Q: The target is a polymerase nucleotidyl transferase domain-containing protein from Pseudomonadota, and the binder is an antibody Fv.

Target: MKPSVALAANREAIRRVVESHRARNARVFGSVIHGDDTEDSDLDILIDPTPETTLFDIGAIRHELLQLLGVPVDVLTPKALPEKFRATILAEAVPV

Starting design: VH: QVELVQSGAEVKKPGESLKISCKGSGYLFLRYLLGWVRQAPGKGLEWMGIIDFPLSAARYSPSFQGQVTISADKSISTAYLQWSSLKASDTAMYYCATPGGSSLGIVYWGQGTLVTVSS VL: DIALTQPASVSGSPGQSITISCTGTSSDIGGNDKVSWYQQHPGKAPKLMIYDVSKRPSGVSNRFSGSKSGNTASLTISGLQAEDEADYYCSSKDFSLSVYVFGGGTKLTVL

Predicted starting complex, target first:
């Protein structure tokens, strides 16, 4: 299954998983928003942590989204984005 | 399945540096958090800290903040625990472990690395 | 020292049930459902027995059960067997410190 198909079918559920783990502002970036995702692509999710968000929370988001969607999911924060591409990715990211 | 293989036992003197390793394999290794746990001889388990591979970010329990460094090299699927200056009180068994996400706890454990620090 | 309180030892006879307590505060045990229990045999790495207060990982016997009331979590082992003799550790997330903490451990002896 392509990540774009999994996203389209599950937007609200994805937002609930992210918010249930003390994060907010779930966005998509990468191949899905450029329309060139394949069945081998990851779903790339960007989230904003809160001051209370731990690395345990972020790991749980990845695990639960894999279980929900059946596709590999990468979950990053703005600080984790490659510095060279950070501004571009932030500008292009689309809300879930 | 995740498998964690740690570097071998170490015998060191106070003041020496040390870096021990934990190499992971398996489907989800680089997508999960990896933690380090200390067990001093005859004592209980102590959580030291974790690293998130995708974020390249480490967090430390208060007792270990500034005492050790947790790092990783994703290209060889390896996490590290290192000391710049060992103390005798660092003598312990050190485990790497993955918590398996928020709902699963720590499911996969390395075999342990015994570190002995003595004069 | 942010440690959860467990009894140092408990004992039981084969076939009986025993319960190991784990007492914390409202900022750890009382404040969340992320309580886990680990079994450790001598010379071995710990093994996850219970997560999220009461859930068992695949492959863990239903003789192991967990519960929580207020600031105290409990591990119950029914139908006690000789191989259950080990050290048991509880663990919880501490929301006020955003860290994971262990209890002091309990030595279970099967008589």
């Amino acid at each position: 299954m392509k990540p774009s198909v999994a996203l389209a079918a599950n937007r609200e559920a994805i937002r609930r998983v992210v918010e249930s783990h003390r994060a907010r502002n779930a966005r998509v970036f990468g191949s899905v928003i450029h329309g060139d995702d394949t069945e081998d692509s990851d779903l790339d999710i960007l989230i904003d942590p809160t001051p209370e968000t731990t690395l345990f929370d972020i790991g749980a988001i990845r695990h639960e989204l894999l279980q929900l969607l059946g596709v590999p999911v990468d979950v990053l924060t703005p600080k984790a984005l490659p510095e060279k591409f950070r501004a571009t990715i932030l500008a292009e990211a689309v809300p879930v | 399945q995740v498998e964690l293989v740690q570097s071998g036992a170490e015998v060191k003197k106070p003041g020496e540096s040390l870096k021990i390793s934990c190499k992971g394999s398996g489907y989800l290794f680089l997508r999960y958090l990896l933690g380090w746990v200390r067990q001093a001889p005859g004592k209980g388990l102590e959580w030291m800290g974790i690293i998130d591979f995708p974020l390249s970010a480490a967090r430390y329990s208060p007792s270990f903040q500034g005492q050790v460094t947790i790092s990783a090299d994703k290209s060889i699927s390896t996490a590290y625990l290192q000391w710049s200056s060992l103390k005798a009180s660092d003598t312990a068994m050190y485990y790497c472990a993955t918590p398996g996400g928020s709902s699963l706890g720590i499911v996969y454990w390395g075999q342990g690395t015994l570190v002995t620090v003595s004069s | 020292d942010i440690a959860l309180t467990q009894p140092a030892s408990v004992s039981g006879s084969p076939g009986q049930s025993i319960t190991i307590s784990c007492t914390g505060t409202s900022s750890d045990i009382g404040g969340n459902d992320k309580v886990s229990w680990y079994q450790q045999h001598p010379g071995k790495a710990p093994k996850l027995m219970i997560y999220d207060v009461s859930k068992r990982p695949s492959g863990v016997s239903n003789r192991f059960s967990g519960s929580k009331s207020g600031n105290t979590a409990s591990l119950t082992i029914s139908g006690l067997q000789a191989e259950d003799e080990a050290d048991y550790y509880c663990s919880s997330k501490d929301f006020s410190l955003s860290v994971y903490v262990f209890g002091g451990g309990t030595k279970l002896t099967v008589l």

How does this design sit on the target?

A: The structures and binding changes described here are all predictions, with no measurement behind them. Numbering is sequential along each chain; H: and L: mark the heavy and light chains, and target residues have no prefix.

H:L33 and H:I50 cover the hydrophobic helix residues L55 and F56, with L:K93 and L:Y100 also against F56. H:L55 meets I58, L76 and A80. Salt bridges join H:R31 to D42 and H:D52 to R62. This design is the first reference, meaning the best so far.

Q: What do H:A57F and H:P99L do in the first round?

A: The pair scores far below the reference. H:A57 only grazes L55, and H:P99 has no steady target contact. The variant cannot be placed reliably, so contacts do not explain the loss.

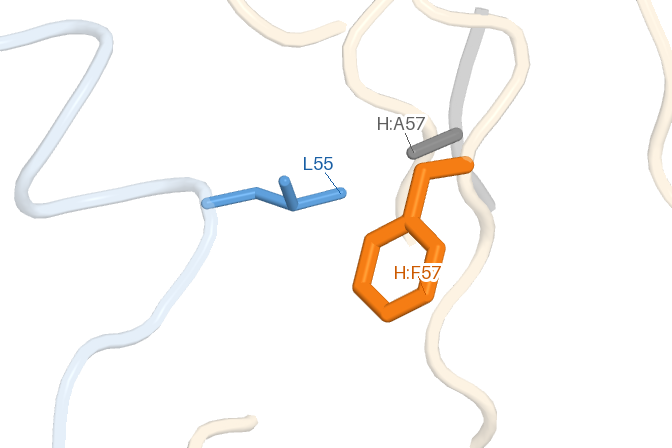
H:A57F overlaid on the reference pose near L55, with the old side chain gray, the new one orange and target residues blue. Only one of the repeated predictions is pictured each time, with dashes for its possible hydrogen bonds; a bond that most other predictions lack is treated as absent in the text.

Q: And H:R31N with L:Y100I?

A: The predicted effect is about neutral, so the reference stays. H:N31 gives up the D42 salt bridge for faint contact with G59 and R62, and H:I50 loses L55. L:I100 still meets F56, suggesting that this contact does not require a ring.

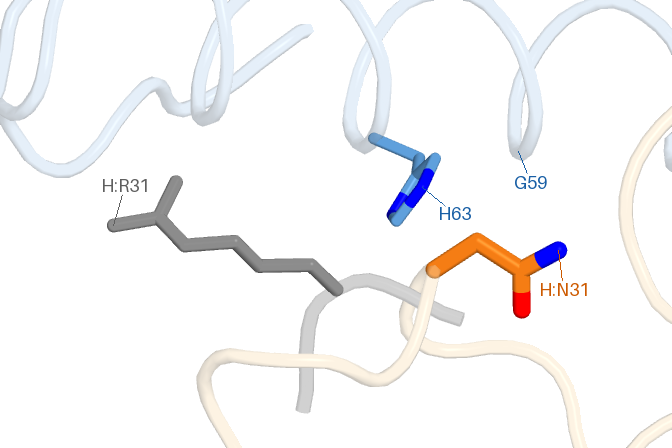
H:R31N near G59 and H63, with the old binder overlaid on the new pose.

Q: What about H:S102N alone?

A: It is predicted to destabilize the complex greatly. The serine, in CDR-H3, rests against A60, while the variant has no dependable pose. Room beside the helix may be too limited for asparagine.

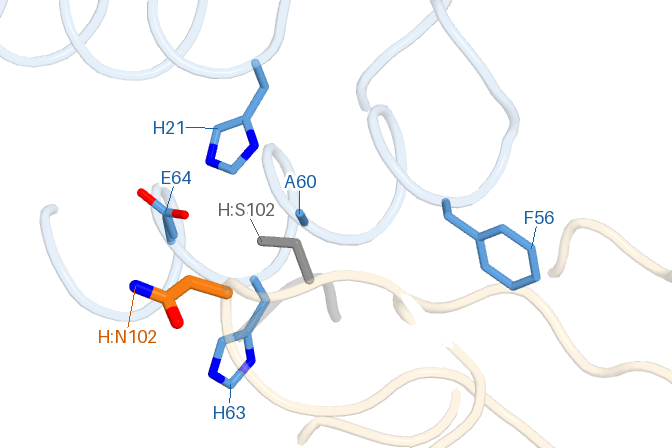
H:S102N with H21, F56, A60, H63 and E64.

Q: How do H:P54L and H:S102D fare?

A: They come out far behind in the prediction. The original residues contact R62 and A60 respectively, but their replacements' positions are uncertain, and neither can be blamed alone.

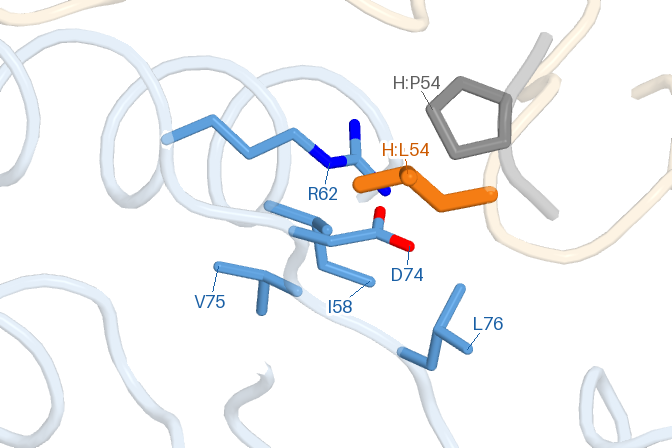
H:P54L overlaid on the reference pose near I58, R62 and L76.

Q: What follows from H:L33G and L:F95I?

A: The variant is far inferior by the score, with no trustworthy pose. Glycine removes the side chain covering L55 and F56, whereas L:F95 only brushes R22. Lost hydrophobic cover is a plausible cause, though it is not isolated.

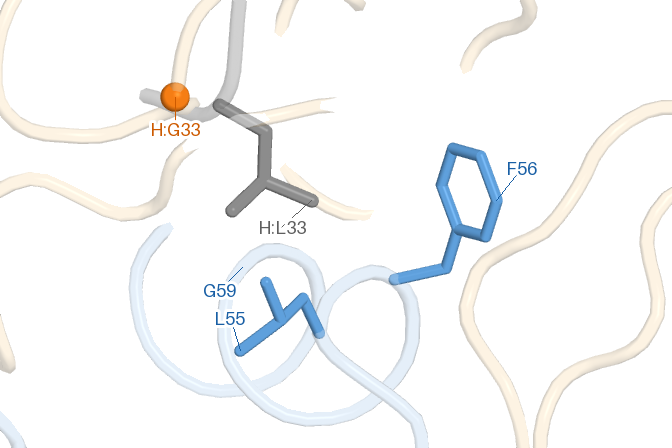
H:L33G overlaid on the reference pose beside L55, F56 and G59.

Q: And H:A58W with H:P99M?

A: The predicted effect is strongly negative. H:A58 hardly reaches L55, and H:P99 has no consistent partner. Both replacements are larger, but without a reliable pose the cause stays open.

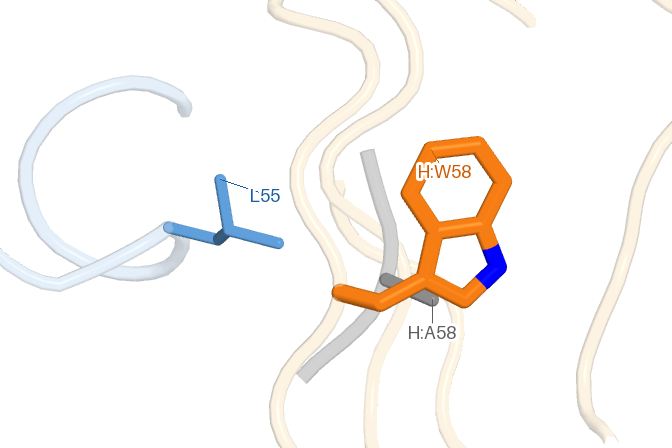
H:A58W overlaid on the reference pose near L55.

Q: What does L:Y100H do?

A: It scores far below the reference. The tyrosine lies against F56, and the variant cannot be confidently positioned. Since isoleucine keeps that contact, histidine may be too polar here.

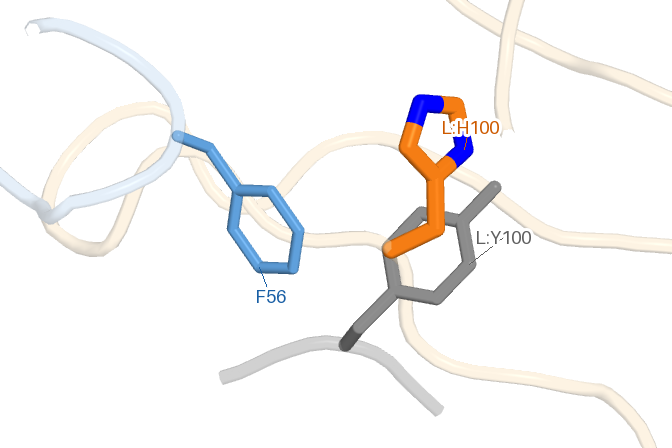
L:Y100H overlaid on the reference pose beside F56.

Q: How about H:P54Q and H:G101V?

A: Together they are predicted to destabilize the complex severely. The proline contacts R62 and the glycine skims H63; the new contacts are unresolved. Either added polarity at H:54 or lost backbone freedom at H:101 could contribute.

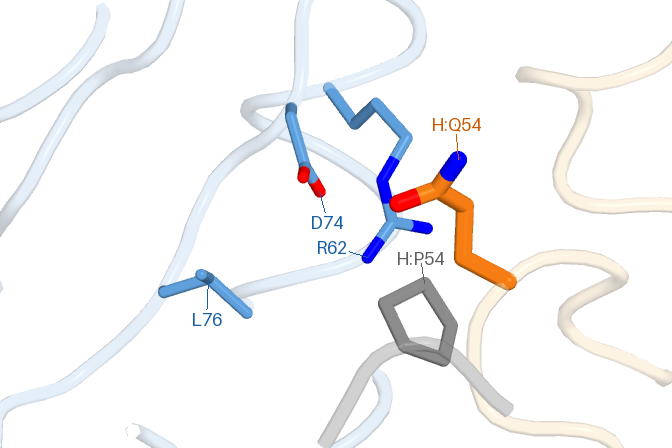
H:P54Q with R62, D74 and L76.

Q: And H:P54A by itself?

A: It scores about level with the reference and is not kept. Proline's packing against R62 gives way to light contact with R62, V75, L76 and A80, so the ring itself seems dispensable.

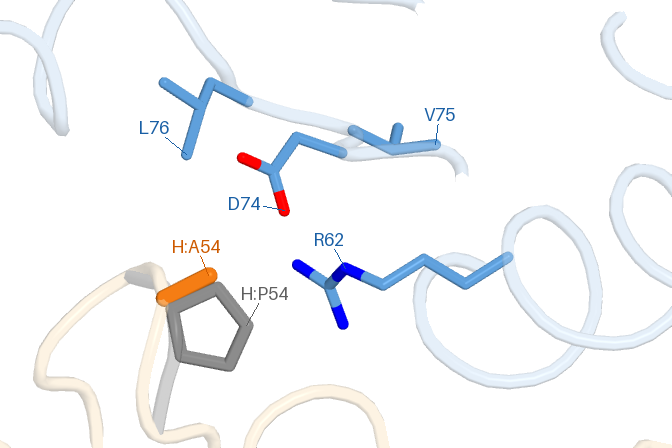
H:P54A with R62, D74, V75 and L76.

Q: What happens with H:P54I and L:S98E?

A: This pair comes out ahead in the prediction and becomes the reference. H:I54 retains R62 and adds hydrophobic L76. Where serine only grazes T54, L:E98 rests against it and hydrogen-bonds to the L55 backbone. Elsewhere, H:Y27 gains P72 and H:R31 gains a salt bridge to D74. Fuller packing and new polar contacts may both help, but the credit cannot be divided.

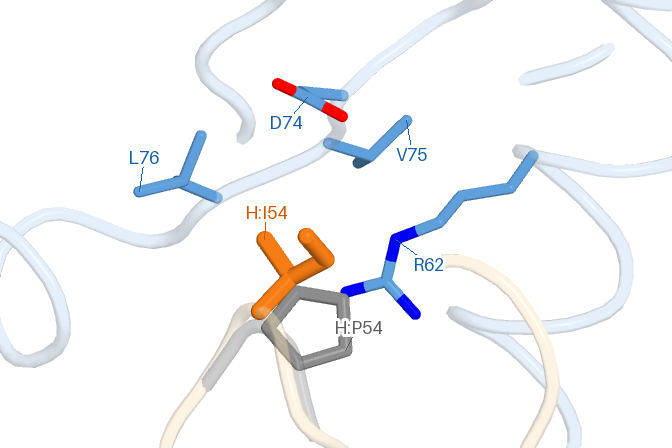
H:P54I with R62, D74, V75 and L76.

Q: From there, what do H:L55W and H:R59F do?

A: They are far inferior by the score. H:L55 fits against I58, L76 and A80, and H:R59 lies along the target's L55. Bulky rings may crowd these sites, though no reliable pose shows it.

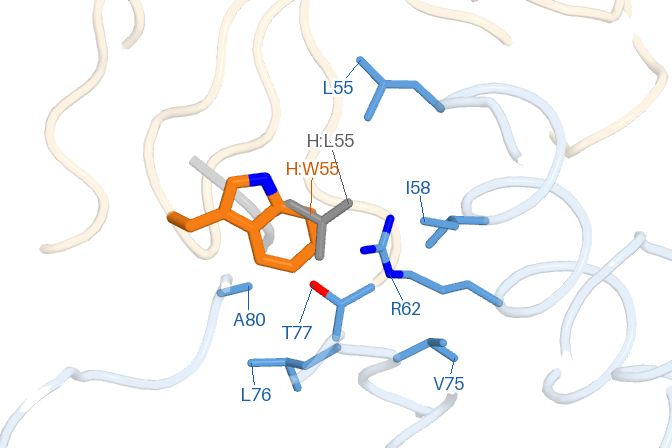
H:L55W overlaid on the reference pose near I58, L76 and A80.

Q: And H:I50W with H:I54N?

A: The predicted effect is large and negative, and the pose is uncertain. H:I50 covers L55 and F56, where tryptophan may not fit; H:I54 meets R62 and L76, where asparagine would offer less nonpolar surface. Either could be responsible.

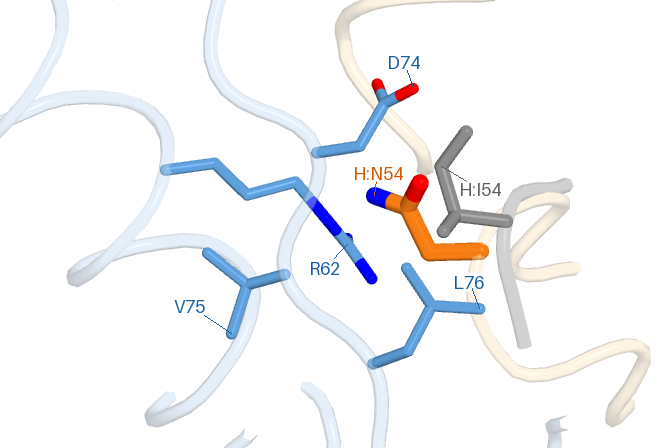
H:I54N overlaid on the reference pose near R62, D74, V75 and L76.

Q: What about L:K93I?

A: It is predicted to stabilize the complex and is carried forward. Both side chains contact F56, but isoleucine does so without bringing a charge into a hydrophobic patch, which probably helps. Other packing appears too: H:Y32 with H63, H:A57 with L55, and H:L104 with F56.

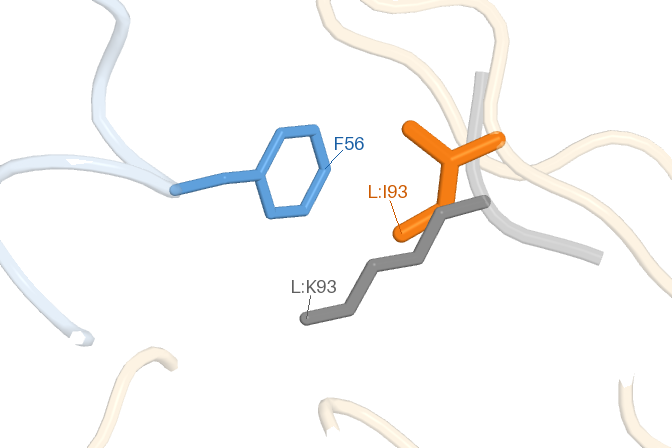
L:K93I beside F56.

Q: How does the round with H:D52Y and L:F95G go?

A: The variant comes out far behind in the prediction. H:Y52 contacts L55 and F56 but forfeits the R62 salt bridge, while L:G95 loses F56 and merely brushes T54. The pose shifts: H:L28 gains H63 and Q67, H:R31 trades D42 and R62 for L66, and H:Y27 leaves P72. The new packing apparently cannot repay those losses.

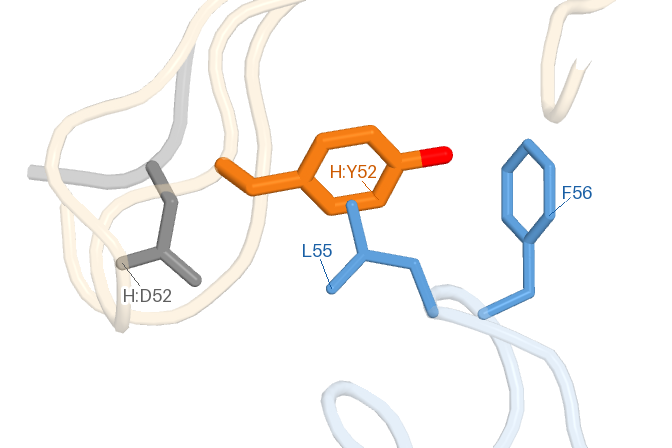
H:D52Y near L55 and F56, with the old binder overlaid on the new pose.

Q: And H:P99I with L:Y100M?

A: The result is superior by the score and becomes the reference. H:I99 reaches F56, where proline has no steady contact, while L:M100 touches F56 more lightly than tyrosine. H:W47 and L:E98 also gain F56, and L:F95 gains R22, although H:I54 loses contact with D74 and H:S102 with A60. Better enclosure of F56 may explain the pair's advantage.

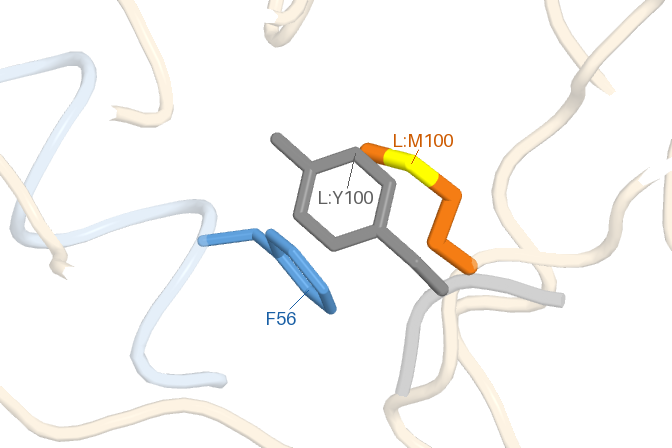
L:Y100M beside F56.

Q: What does H:R31N do alone on this reference?

A: It scores below the reference. Asparagine keeps R62 and hydrogen-bonds to the V73 backbone, but the salt bridges to D42 and D74 disappear. The earlier neutral round with this substitution has no D74 bridge to lose and also includes L:Y100I; either could account for the difference.

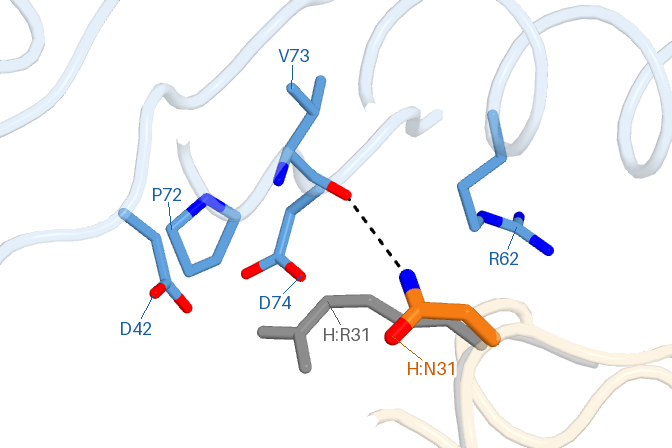
H:R31N with D42, R62, P72, V73 and D74.

Q: And H:L33Y?

A: Its predicted effect is negative. Tyrosine keeps leucine's contacts with L55, F56 and G59 and adds hydrogen bonds to the L55 and G59 backbones. H:I54 gains D74 and H:S102 gains H63, but H:W47 loses F56 and H:L55 loses L76 and A80. The larger ring may disturb neighboring packing more than its hydrogen bonds are worth.

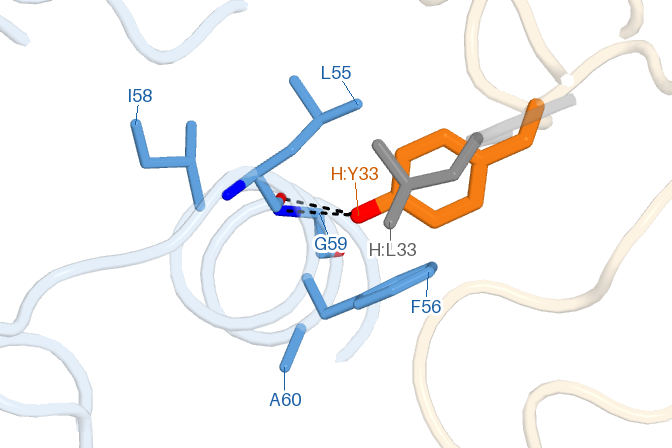
H:L33Y with L55, F56, I58, G59 and A60.

Q: Which design is best overall?

A: The one carrying H:P54I, H:P99I, L:K93I, L:S98E and L:Y100M. It scores far above the start, and its interface is predicted with confidence.

Final design: VH: QVELVQSGAEVKKPGESLKISCKGSGYLFLRYLLGWVRQAPGKGLEWMGIIDFILSAARYSPSFQGQVTISADKSISTAYLQWSSLKASDTAMYYCATIGGSSLGIVYWGQGTLVTVSS VL: DIALTQPASVSGSPGQSITISCTGTSSDIGGNDKVSWYQQHPGKAPKLMIYDVSKRPSGVSNRFSGSKSGNTASLTISGLQAEDEADYYCSSIDFSLEVMVFGGGTKLTVL

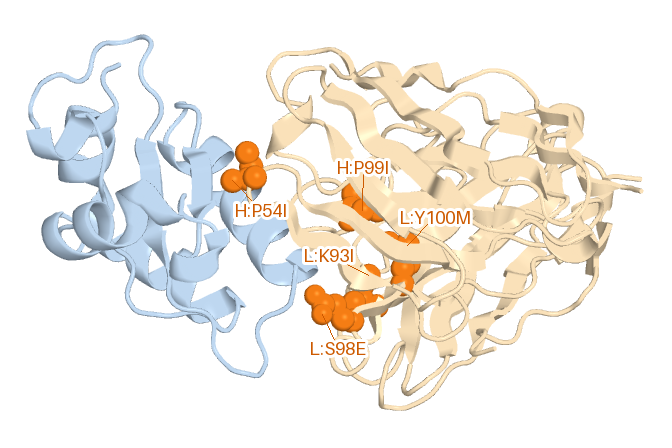
The whole final complex, with the target pale blue, the binder pale orange and side chains that differ from the start as orange spheres.

Q: What does this target want from a binder?

A: The predictions favor a hydrophobic enclosure around L55 and F56, built from aliphatic H:L33, H:I50, H:I99, H:L104 and L:I93 alongside aromatic H:W47 and L:F95. Beside it, medium-sized nonpolar residues at H:54 and H:55 cover the L76 patch.

They also favor charged residues that have specific partners: arginine at H:31 for D42 and D74, aspartate at H:52 for R62, and glutamate at L:98 for the L55 backbone. Several of these preferences rest on paired substitutions and remain inferences.

The predictions argue against histidine at L:100, asparagine at H:102, tyrosine at H:33, and removing H:R31 once it bridges both aspartates. Less directly, they disfavor new aromatic bulk in CDR-H2 and glycine in place of side chains that cover F56.